How does a binder grip a greasy patch edged with negative charge? That was the problem posed by this site on a predicted bacterial nucleotidyltransferase, where leucines, valines and a phenylalanine lie among glutamates. Nonpolar surface rewards burial, while a carboxylate resists losing its water unless it finds a partner.

Our target was this sequence: MEIIDQIISVLEGVEGLKLAIIYGSAVTGTMRGDSDVDIAVLFNHVLDAEQKIELSRLLAQTLRRDVDLVDLAELSGTILKQILCKGRVVIKKDLQALANLYKRMIYNQTDMMPYVIRTLEQRQQRFING

Our starting binder was this nanobody, numbered sequentially along its chain: QVQLQESGGGLVQAGGSLRLSCAASGRLFLITAMGWFRQAPGKEREFVATVLLANGETVYADFVKGRFTLSRDNAKNMVYLQMNSLKPEDTAVYYCGAKLGLRGLGSASRYNYWGQGTQVTVSS

A model of the two together, with the target as the first chain:
Amino acid sequence: MEIIDQIISVLEGVEGLKLAIIYGSAVTGTMRGDSDVDIAVLFNHVLDAEQKIELSRLLAQTLRRDVDLVDLAELSGTILKQILCKGRVVIKKDLQALANLYKRMIYNQTDMMPYVIRTLEQRQQRFING
Amino acid sequence: QVQLQESGGGLVQAGGSLRLSCAASGRLFLITAMGWFRQAPGKEREFVATVLLANGETVYADFVKGRFTLSRDNAKNMVYLQMNSLKPEDTAVYYCGAKLGLRGLGSASRYNYWGQGTQVTVSS
């Protein structure tokens, strides 16, 4: 996809970058010509406001579209789950960082914990019996 | 908003050595590579060497392999070009460049920031 290739061209060599994930309409195939591109990033530090603006501007210039940029270090709850479960990882330089985000997602989804526990118990039971 | 300052140029006899320095300052957050180009009178700016800031990997033009070594001091945002076994054809103005993105590492048009240059003259 041209958008993914353009995002990689901006980000892949930036020092400190650990992860980049696209989500929203660019992944679901519902993106219109003027749609924003939703991008989540994780660096080895929490991005300050100027860094977010600078990165958003460079991405928007390259993509010729508005960009909604979020820092994964600041996310929790439903938006983190949406990005991790329905997003597409386009840069994956730190697998441990990705695993840690999944752990945080599970911890922060307490209303989903009973269902996760039951599913794991059902999988464990099949494994023991089979 | 990135400033680059070269130093270390000068006059040297063939077979001699010089060490060029490039100090980078300003907003370096998105810079991916820093490198050296050179320009002899009447010629286009020619790629010499570049370093990738994320992992320290270096890339050299074919004509400089074995004679030039590029290194970086991360703490000082300095890039150095050690030039050994210099030849008269190495005479040029040497420019430090910095770029966004990783595409076109050897293409001068893909570099976003430049220093003022430092003259290297190699006498026969």
């Amino acid at each position: 996809m041209e958008i993914i290739d353009q995002i990689i061209s901006v980000l892949e060599g930036v020092e400190g970058l650990k992860l980049a994930i696209i989500y929203g309409s660019a992944v679901t195939g519902t993106m219109r010509g003027d749609s924003d591109v939703d991008i989540a990033v994780l660096f080895n530090h929490v991005l300050d406001a100027e860094q977010k603006i600078e990165l958003s501007r460079l991405l928007a210039q390259t993509l010729r579209r508005d960009v909604d940029l979020v820092d994964l270090a600041e996310l929790s709850g439903t938006i983190l789950k949406q990005i991790l479960c329905k997003g597409r990882v386009v840069i994956k330089k730190d697998l441990q960082a990705l695993a840690n985000l999944y752990k945080r997602m599970i911890y922060n989804q307490t209303d989903m914990m009973p269902y996760v526990i039951r599913t794991l118990e059902q999988r464990q039971q099949r494994f023991i019996n089979g | 908003q990135v400033q680059l300052q070269e130093s270390g140029g000068g006059l040297v006899q063939a077979g001699g050595s010089l060490r060029l320095s490039c100090a980078a300052s300003g907003r370096l957050f998105l810079i991916t590579a820093m490198g050296w180009f050179r320009q002899a009178p009447g010629k286009e700016r020619e790629f010499v060497a570049t370093v990738l800031l994320a992992n320290g990997e270096t890339v050299y033009a074919d004509f400089v392999k074995g004679r030039f070594t590029l290194s970086r001091d991360n703490a000082k945002n300095m890039v150095y070009l050690q030039m050994n076994s210099l030849k008269p054809e190495d005479t040029a103005v040497y420019y430090c460049g910095a770029k966004l993105g990783l595409r076109g590492l050897g293409s001068a048009s893909r570099y976003n920031y430049w220093g003022q240059g430092t003259q290297v003259t190699v006498s026969s």

Every structure and every effect on binding here came from computational prediction, and none was measured.

At the start, the binder's CDR1 loop laid F29, L30 and T32 on the target, while its R27 paired with target E50 and E54. CDR3 made contact through L100, L102 and R103, and framework R72 formed a salt bridge with target E15. Each trial began from the running best, initially this design.

## Trial 1: R27L/L30Q/L102I

For the R27L/L30Q/L102I variant, predicted binding was far worse, and the starting design stayed. No reliable pose emerged, so we can only reason from the old contacts. Leucine could not replace R27's salt bridges, and polar glutamine probably suited target V14, L55 and L58 less well than L30 had.

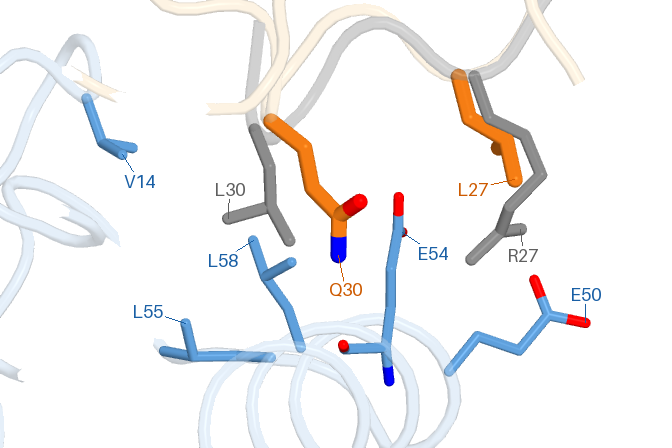
L30Q and R27L are overlaid on the earlier pose, with old side chains gray, new ones orange, and target V14, E50, E54, L55 and L58 blue. These views use one predicted model apiece and draw its polar contacts as dashes; a bond that most other predictions lack is treated as absent in the text.

## Trial 2: L100Y

The modelled interaction with the target benefited from L100Y. Tyrosine rested against target L58, just as leucine had, so the contacts alone did not explain the gain. Perhaps the broad ring covered that leucine better. Y100 joined the running best.

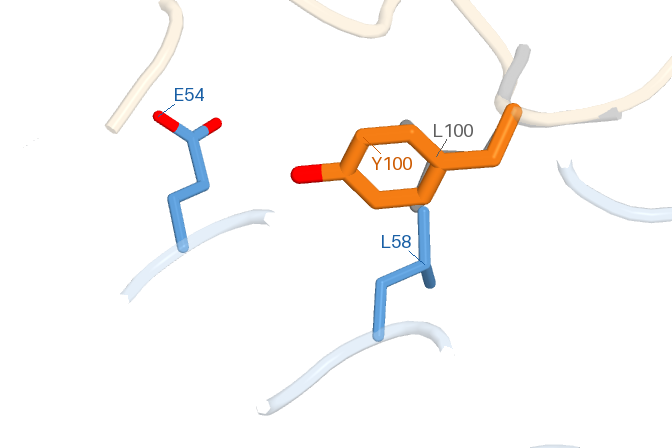
L100Y is shown beside target E54 and L58.

## Trial 3: R27H/F29H/L30Y/L102Y

With R27H/F29H/L30Y/L102Y, the binder was predicted to hold the target far less tightly, and nothing was kept. Its placement became uncertain. F29 had nestled against target F43, L47 and Q51, where the more polar histidine may have fitted poorly. Mostly neutral histidine was also unlikely to preserve R27's salt bridge to target E50.

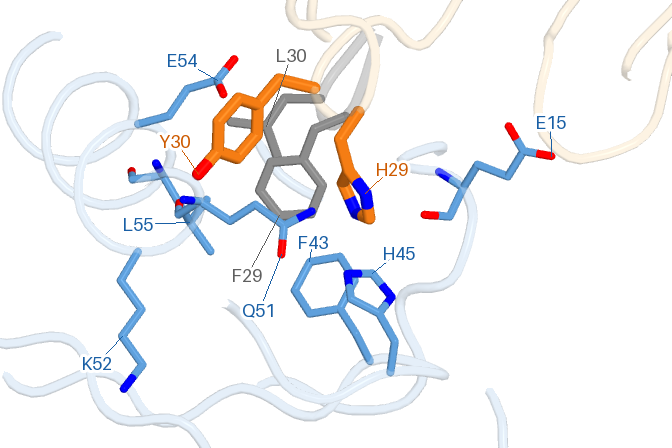
L30Y and F29H are overlaid on the earlier pose near target F43, Q51, E54 and L55.

## Trial 4: T32V/G101R/R103P

Here T32V/G101R/R103P raised predicted binding and became the running best. G101 had only grazed target S9 and V10, whereas arginine lay against both, reached target T62 and hydrogen-bonded to the serine. V32 kept threonine's contacts with target G13 and V14, with a methyl replacing the hydroxyl. P103 stayed against target S9, possibly stiffening the loop.

Elsewhere, the binder's A54 met target G13, and its L102 gained a hydrogen bond with target S9, backbone to backbone. The mutations arrived together, so none can take sole credit.

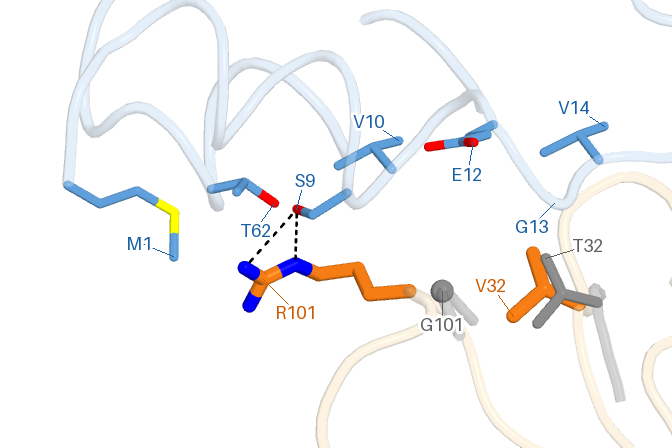
T32V and G101R appear with target S9, V10, G13, V14 and T62.

## Trial 5: L30F/V32W/R101F/L102Y

For the L30F/V32W/R101F/L102Y variant, the computed interface was far worse, with no dependable pose, and the running best stood. Aromatic rings may have crowded the space where L30, V32 and L102 had met the target's E12 to V14 stretch. Phenylalanine also could not supply R101's side-chain hydrogen bond.

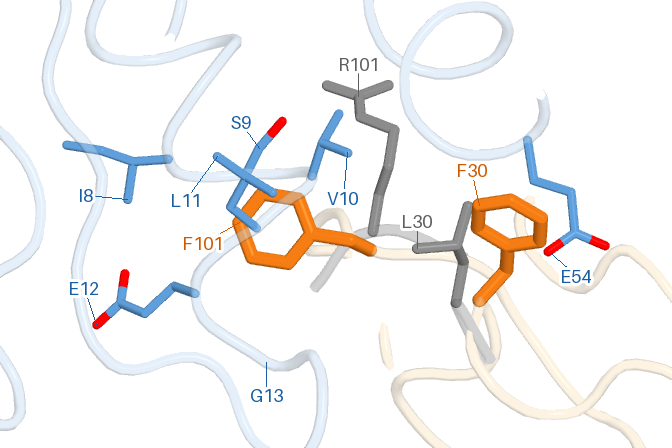
L30F and R101F are overlaid on the earlier pose near target S9, V10 and E54.

## Trial 6: F29Y/R101N/P103I

The predicted interaction suffered greatly with F29Y/R101N/P103I, which was dropped. The new contacts could not be established. Tyrosine added a hydroxyl to a ring that had faced target F43 and L47, asparagine lacked arginine's reach toward target T62, and losing proline may have loosened CDR3.

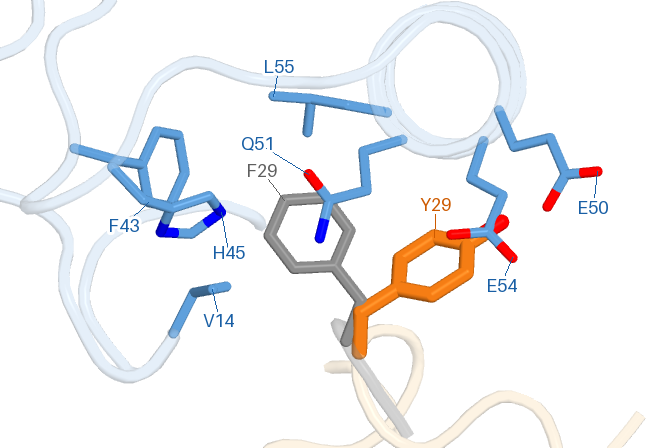
F29Y is overlaid on the earlier pose among target V14, F43, H45 and Q51.

## Trial 7: V32T/L53D/R101K/P103S

With V32T/L53D/R101K/P103S, the binder was expected to bind far less tightly, and it was set aside without a trustworthy pose. In CDR2, L53 had leaned on target E15, so aspartate plausibly brought like charges together. The other mutations replaced every side chain introduced in trial 4, which may also have mattered.

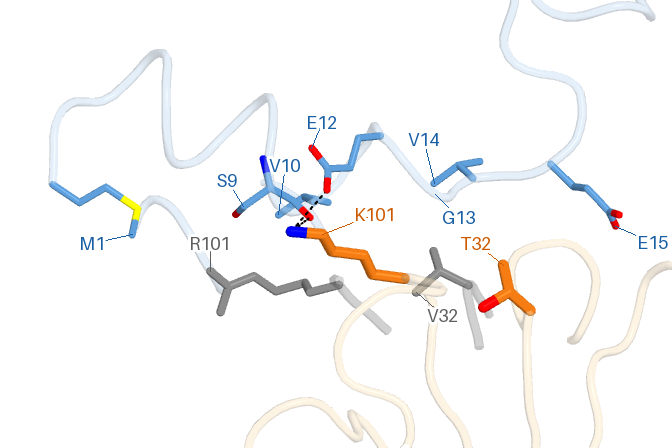
R101K and V32T are shown with target S9, V10, G13 and V14.

## Trial 8: L30Y/L53W/R101K

Here L30Y/L53W/R101K sharply lowered predicted binding, leaving the pose unresolved and the running best unchanged. Larger rings may have fitted badly where L30 had met target L55 and L58, and where L53 had met target E15. Lysine kept R101's charge but lacked its flat, hydrogen-bonding guanidinium group.

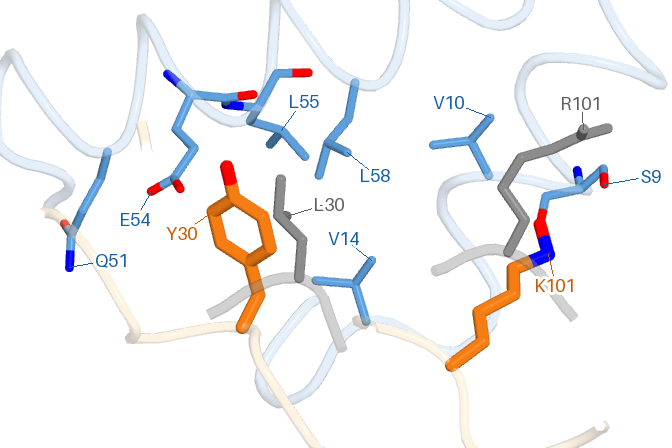
L30Y and R101K appear with target S9, V10, V14, L55 and L58.

## Trial 9: R27L/F29L/L53Q

For the R27L/F29L/L53Q variant, modelled binding was far worse, and the mutations were discarded. No convincing complex formed. R27L removed the charge that had paired with target E54, while F29L stayed nonpolar but gave up the ring beside target F43. Shape may therefore have mattered as well as greasiness.

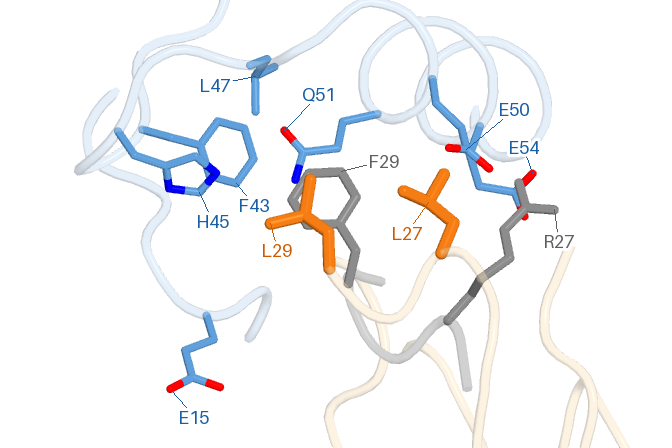
F29L and R27L are shown with target F43, L47, E50, Q51 and E54.

## Trial 10: R27H/F29Y/L30K/R101L

The computed interaction suffered heavily with R27H/F29Y/L30K/R101L, and the running best held. With the geometry uncertain, one suspect was lysine, which put a charge where L30 had touched target V14, L55 and L58. Nearby target E54 might have offered it a partner, but the arginines that had bonded to that glutamate and to target S9 were also gone.

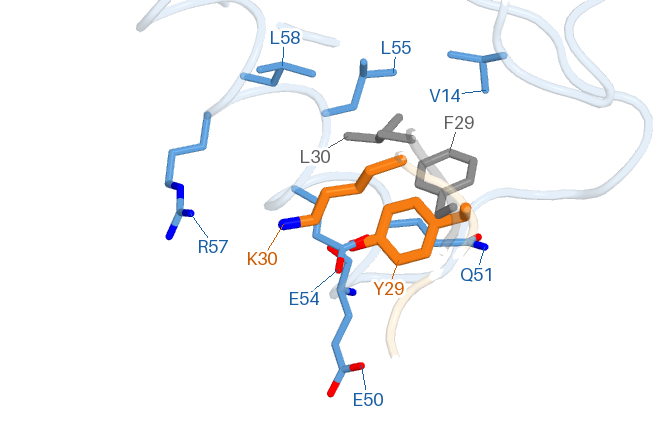
F29Y and L30K are overlaid on the earlier pose near target V14, E54, L55 and L58.

## Trial 11: M34I/L53R/S107I/N112D

With M34I/L53R/S107I/N112D, the binder was predicted to bind more tightly, and all four mutations were carried forward. Where L53 had simply rested on target E15, arginine formed a salt bridge. The binder's R101 also left target S9 and moved its hydrogen bond to target T62.

Binder positions 34, 107 and 112 made no lasting contact before or after. The new charge pair was thus the likeliest explanation, although it was never tested alone.

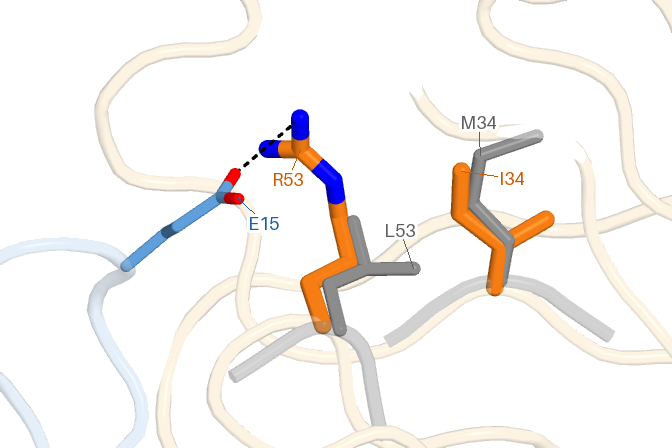
L53R and M34I are shown with target E15.

## Trial 12: R27H/R53A/R101Y

Here R27H/R53A/R101Y lowered computed binding steeply and was not kept. The binder could not be placed with confidence. R27 by then only brushed target E50 and E54, so the likelier costs were losing R53's salt bridge to target E15 and disturbing R101's hydrogen bond to target T62.

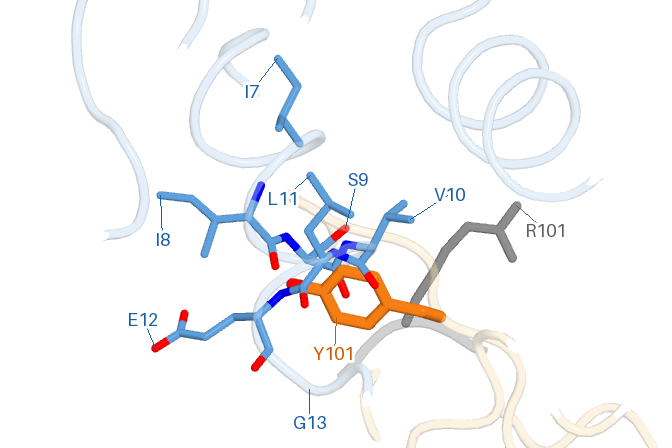
R101Y is overlaid on the earlier pose beside target S9, V10, E12 and G13.

## Trial 13: R101G/G106R/D112Q

For the R101G/G106R/D112Q variant, predicted binding was worse, so the running best remained. Glycine lost the hydrogen bond to target T62 and scarcely reached target S9 and V10. The binder's F29 also lost touch with target V14, and its A54 with target G13. Binder positions 106 and 112 had no steady contact either way, suggesting that R101 had helped seat the wider interface.

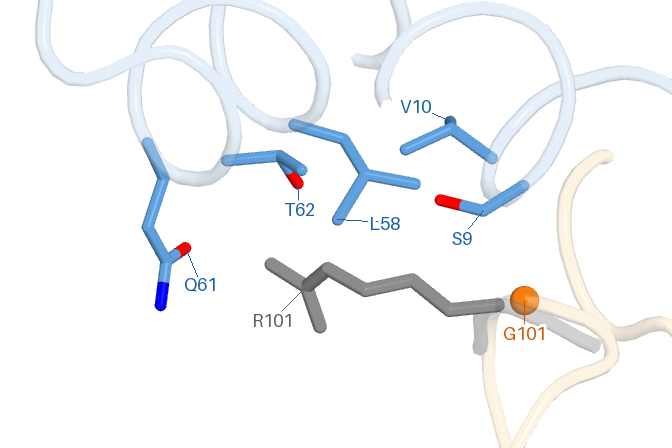
R101G appears with target S9, V10, L58, Q61 and T62.

## Trial 14: L30F/A54L/Y100D/R101L

The modelled interaction suffered severely with L30F/A54L/Y100D/R101L, which gave no reliable pose and was dropped. Aspartate put a charge where Y100 had covered target L58, and leucine could not replace R101's hydrogen bond. Added bulk may also have hurt, particularly where the binder's small A54 had approached target G13.

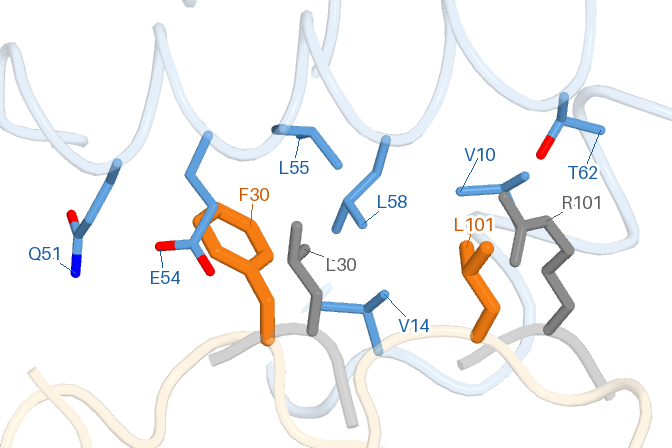
L30F and R101L are shown with target V10, V14, L55, L58 and T62.

## Trial 15: R27Q/F29R/L102F

With R27Q/F29R/L102F, the binder was expected to bind far less tightly, and the running best stood. The new arrangement was unclear, but arginine probably suited F29's nonpolar neighbours, target V14, F43 and L47, poorly. A ring in place of the binder's L102 might also have disturbed its backbone bond to target S9.

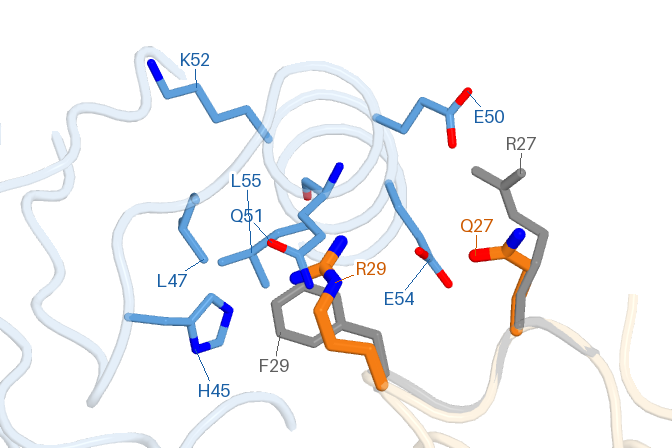
F29R and R27Q are overlaid on the earlier pose near target L47, E50, Q51 and E54.

## Trial 16: R27Y/L30A/V32R/R101K

Here R27Y/L30A/V32R/R101K greatly lowered predicted binding and was rejected, with the pose left in doubt. Alanine probably underfilled L30's place among target V14, L55 and L58, while arginine brought length and charge where compact V32 had met target G13 and V14.

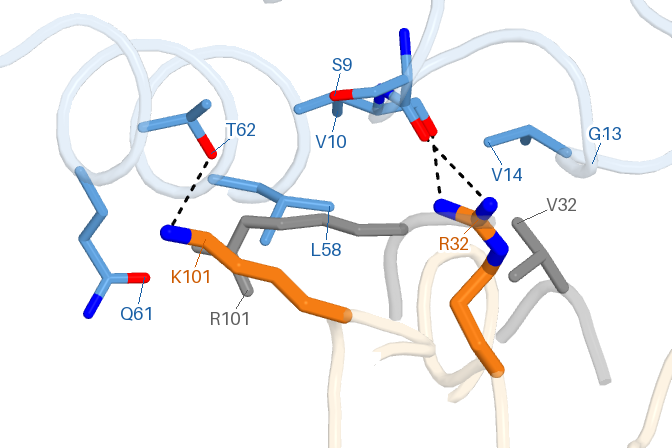
V32R and R101K appear with target S9, V10, G13, V14 and T62.

## What this target favored

The overall best came from trial 11 and carried T32V/M34I/L53R/L100Y/G101R/R103P/S107I/N112D. It was predicted to bind far better than the start, with a confidently modelled interface.

Its sequence was: QVQLQESGGGLVQAGGSLRLSCAASGRLFLIVAIGWFRQAPGKEREFVATVLRANGETVYADFVKGRFTLSRDNAKNMVYLQMNSLKPEDTAVYYCGAKYRLPGLGIASRYDYWGQGTQVTVSS

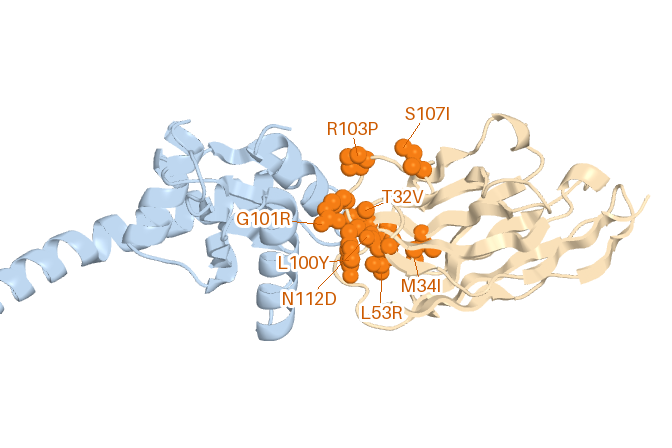
The final complex shows the target in pale blue and the binder in pale orange, with side chains that differ from the start as orange spheres.

So what should we take away? The predictions favored a closely fitted nonpolar centre on the binder: phenylalanine at 29 against target F43 and L47, leucine at 30 among target V14, L55 and L58, and compact V32 and A54 near target G13. Tyrosine at binder position 100, over target L58, was the only mutation whose benefit was isolated.

Around that centre, they favored arginine at binder position 53 for target E15 and at 101 for target T62. The binder's L102 offered its backbone to target S9, with P103 alongside.

They disfavored variants that put charge, polarity or a different size at binder positions 29 and 30, set an acid opposite target E15, or replaced the binder's R101 or L102. Variants replacing its R27 also fared poorly, even after that residue's contacts had faded. All these warnings came from combined mutations, so the predictions argue more firmly against the combinations than against any single change.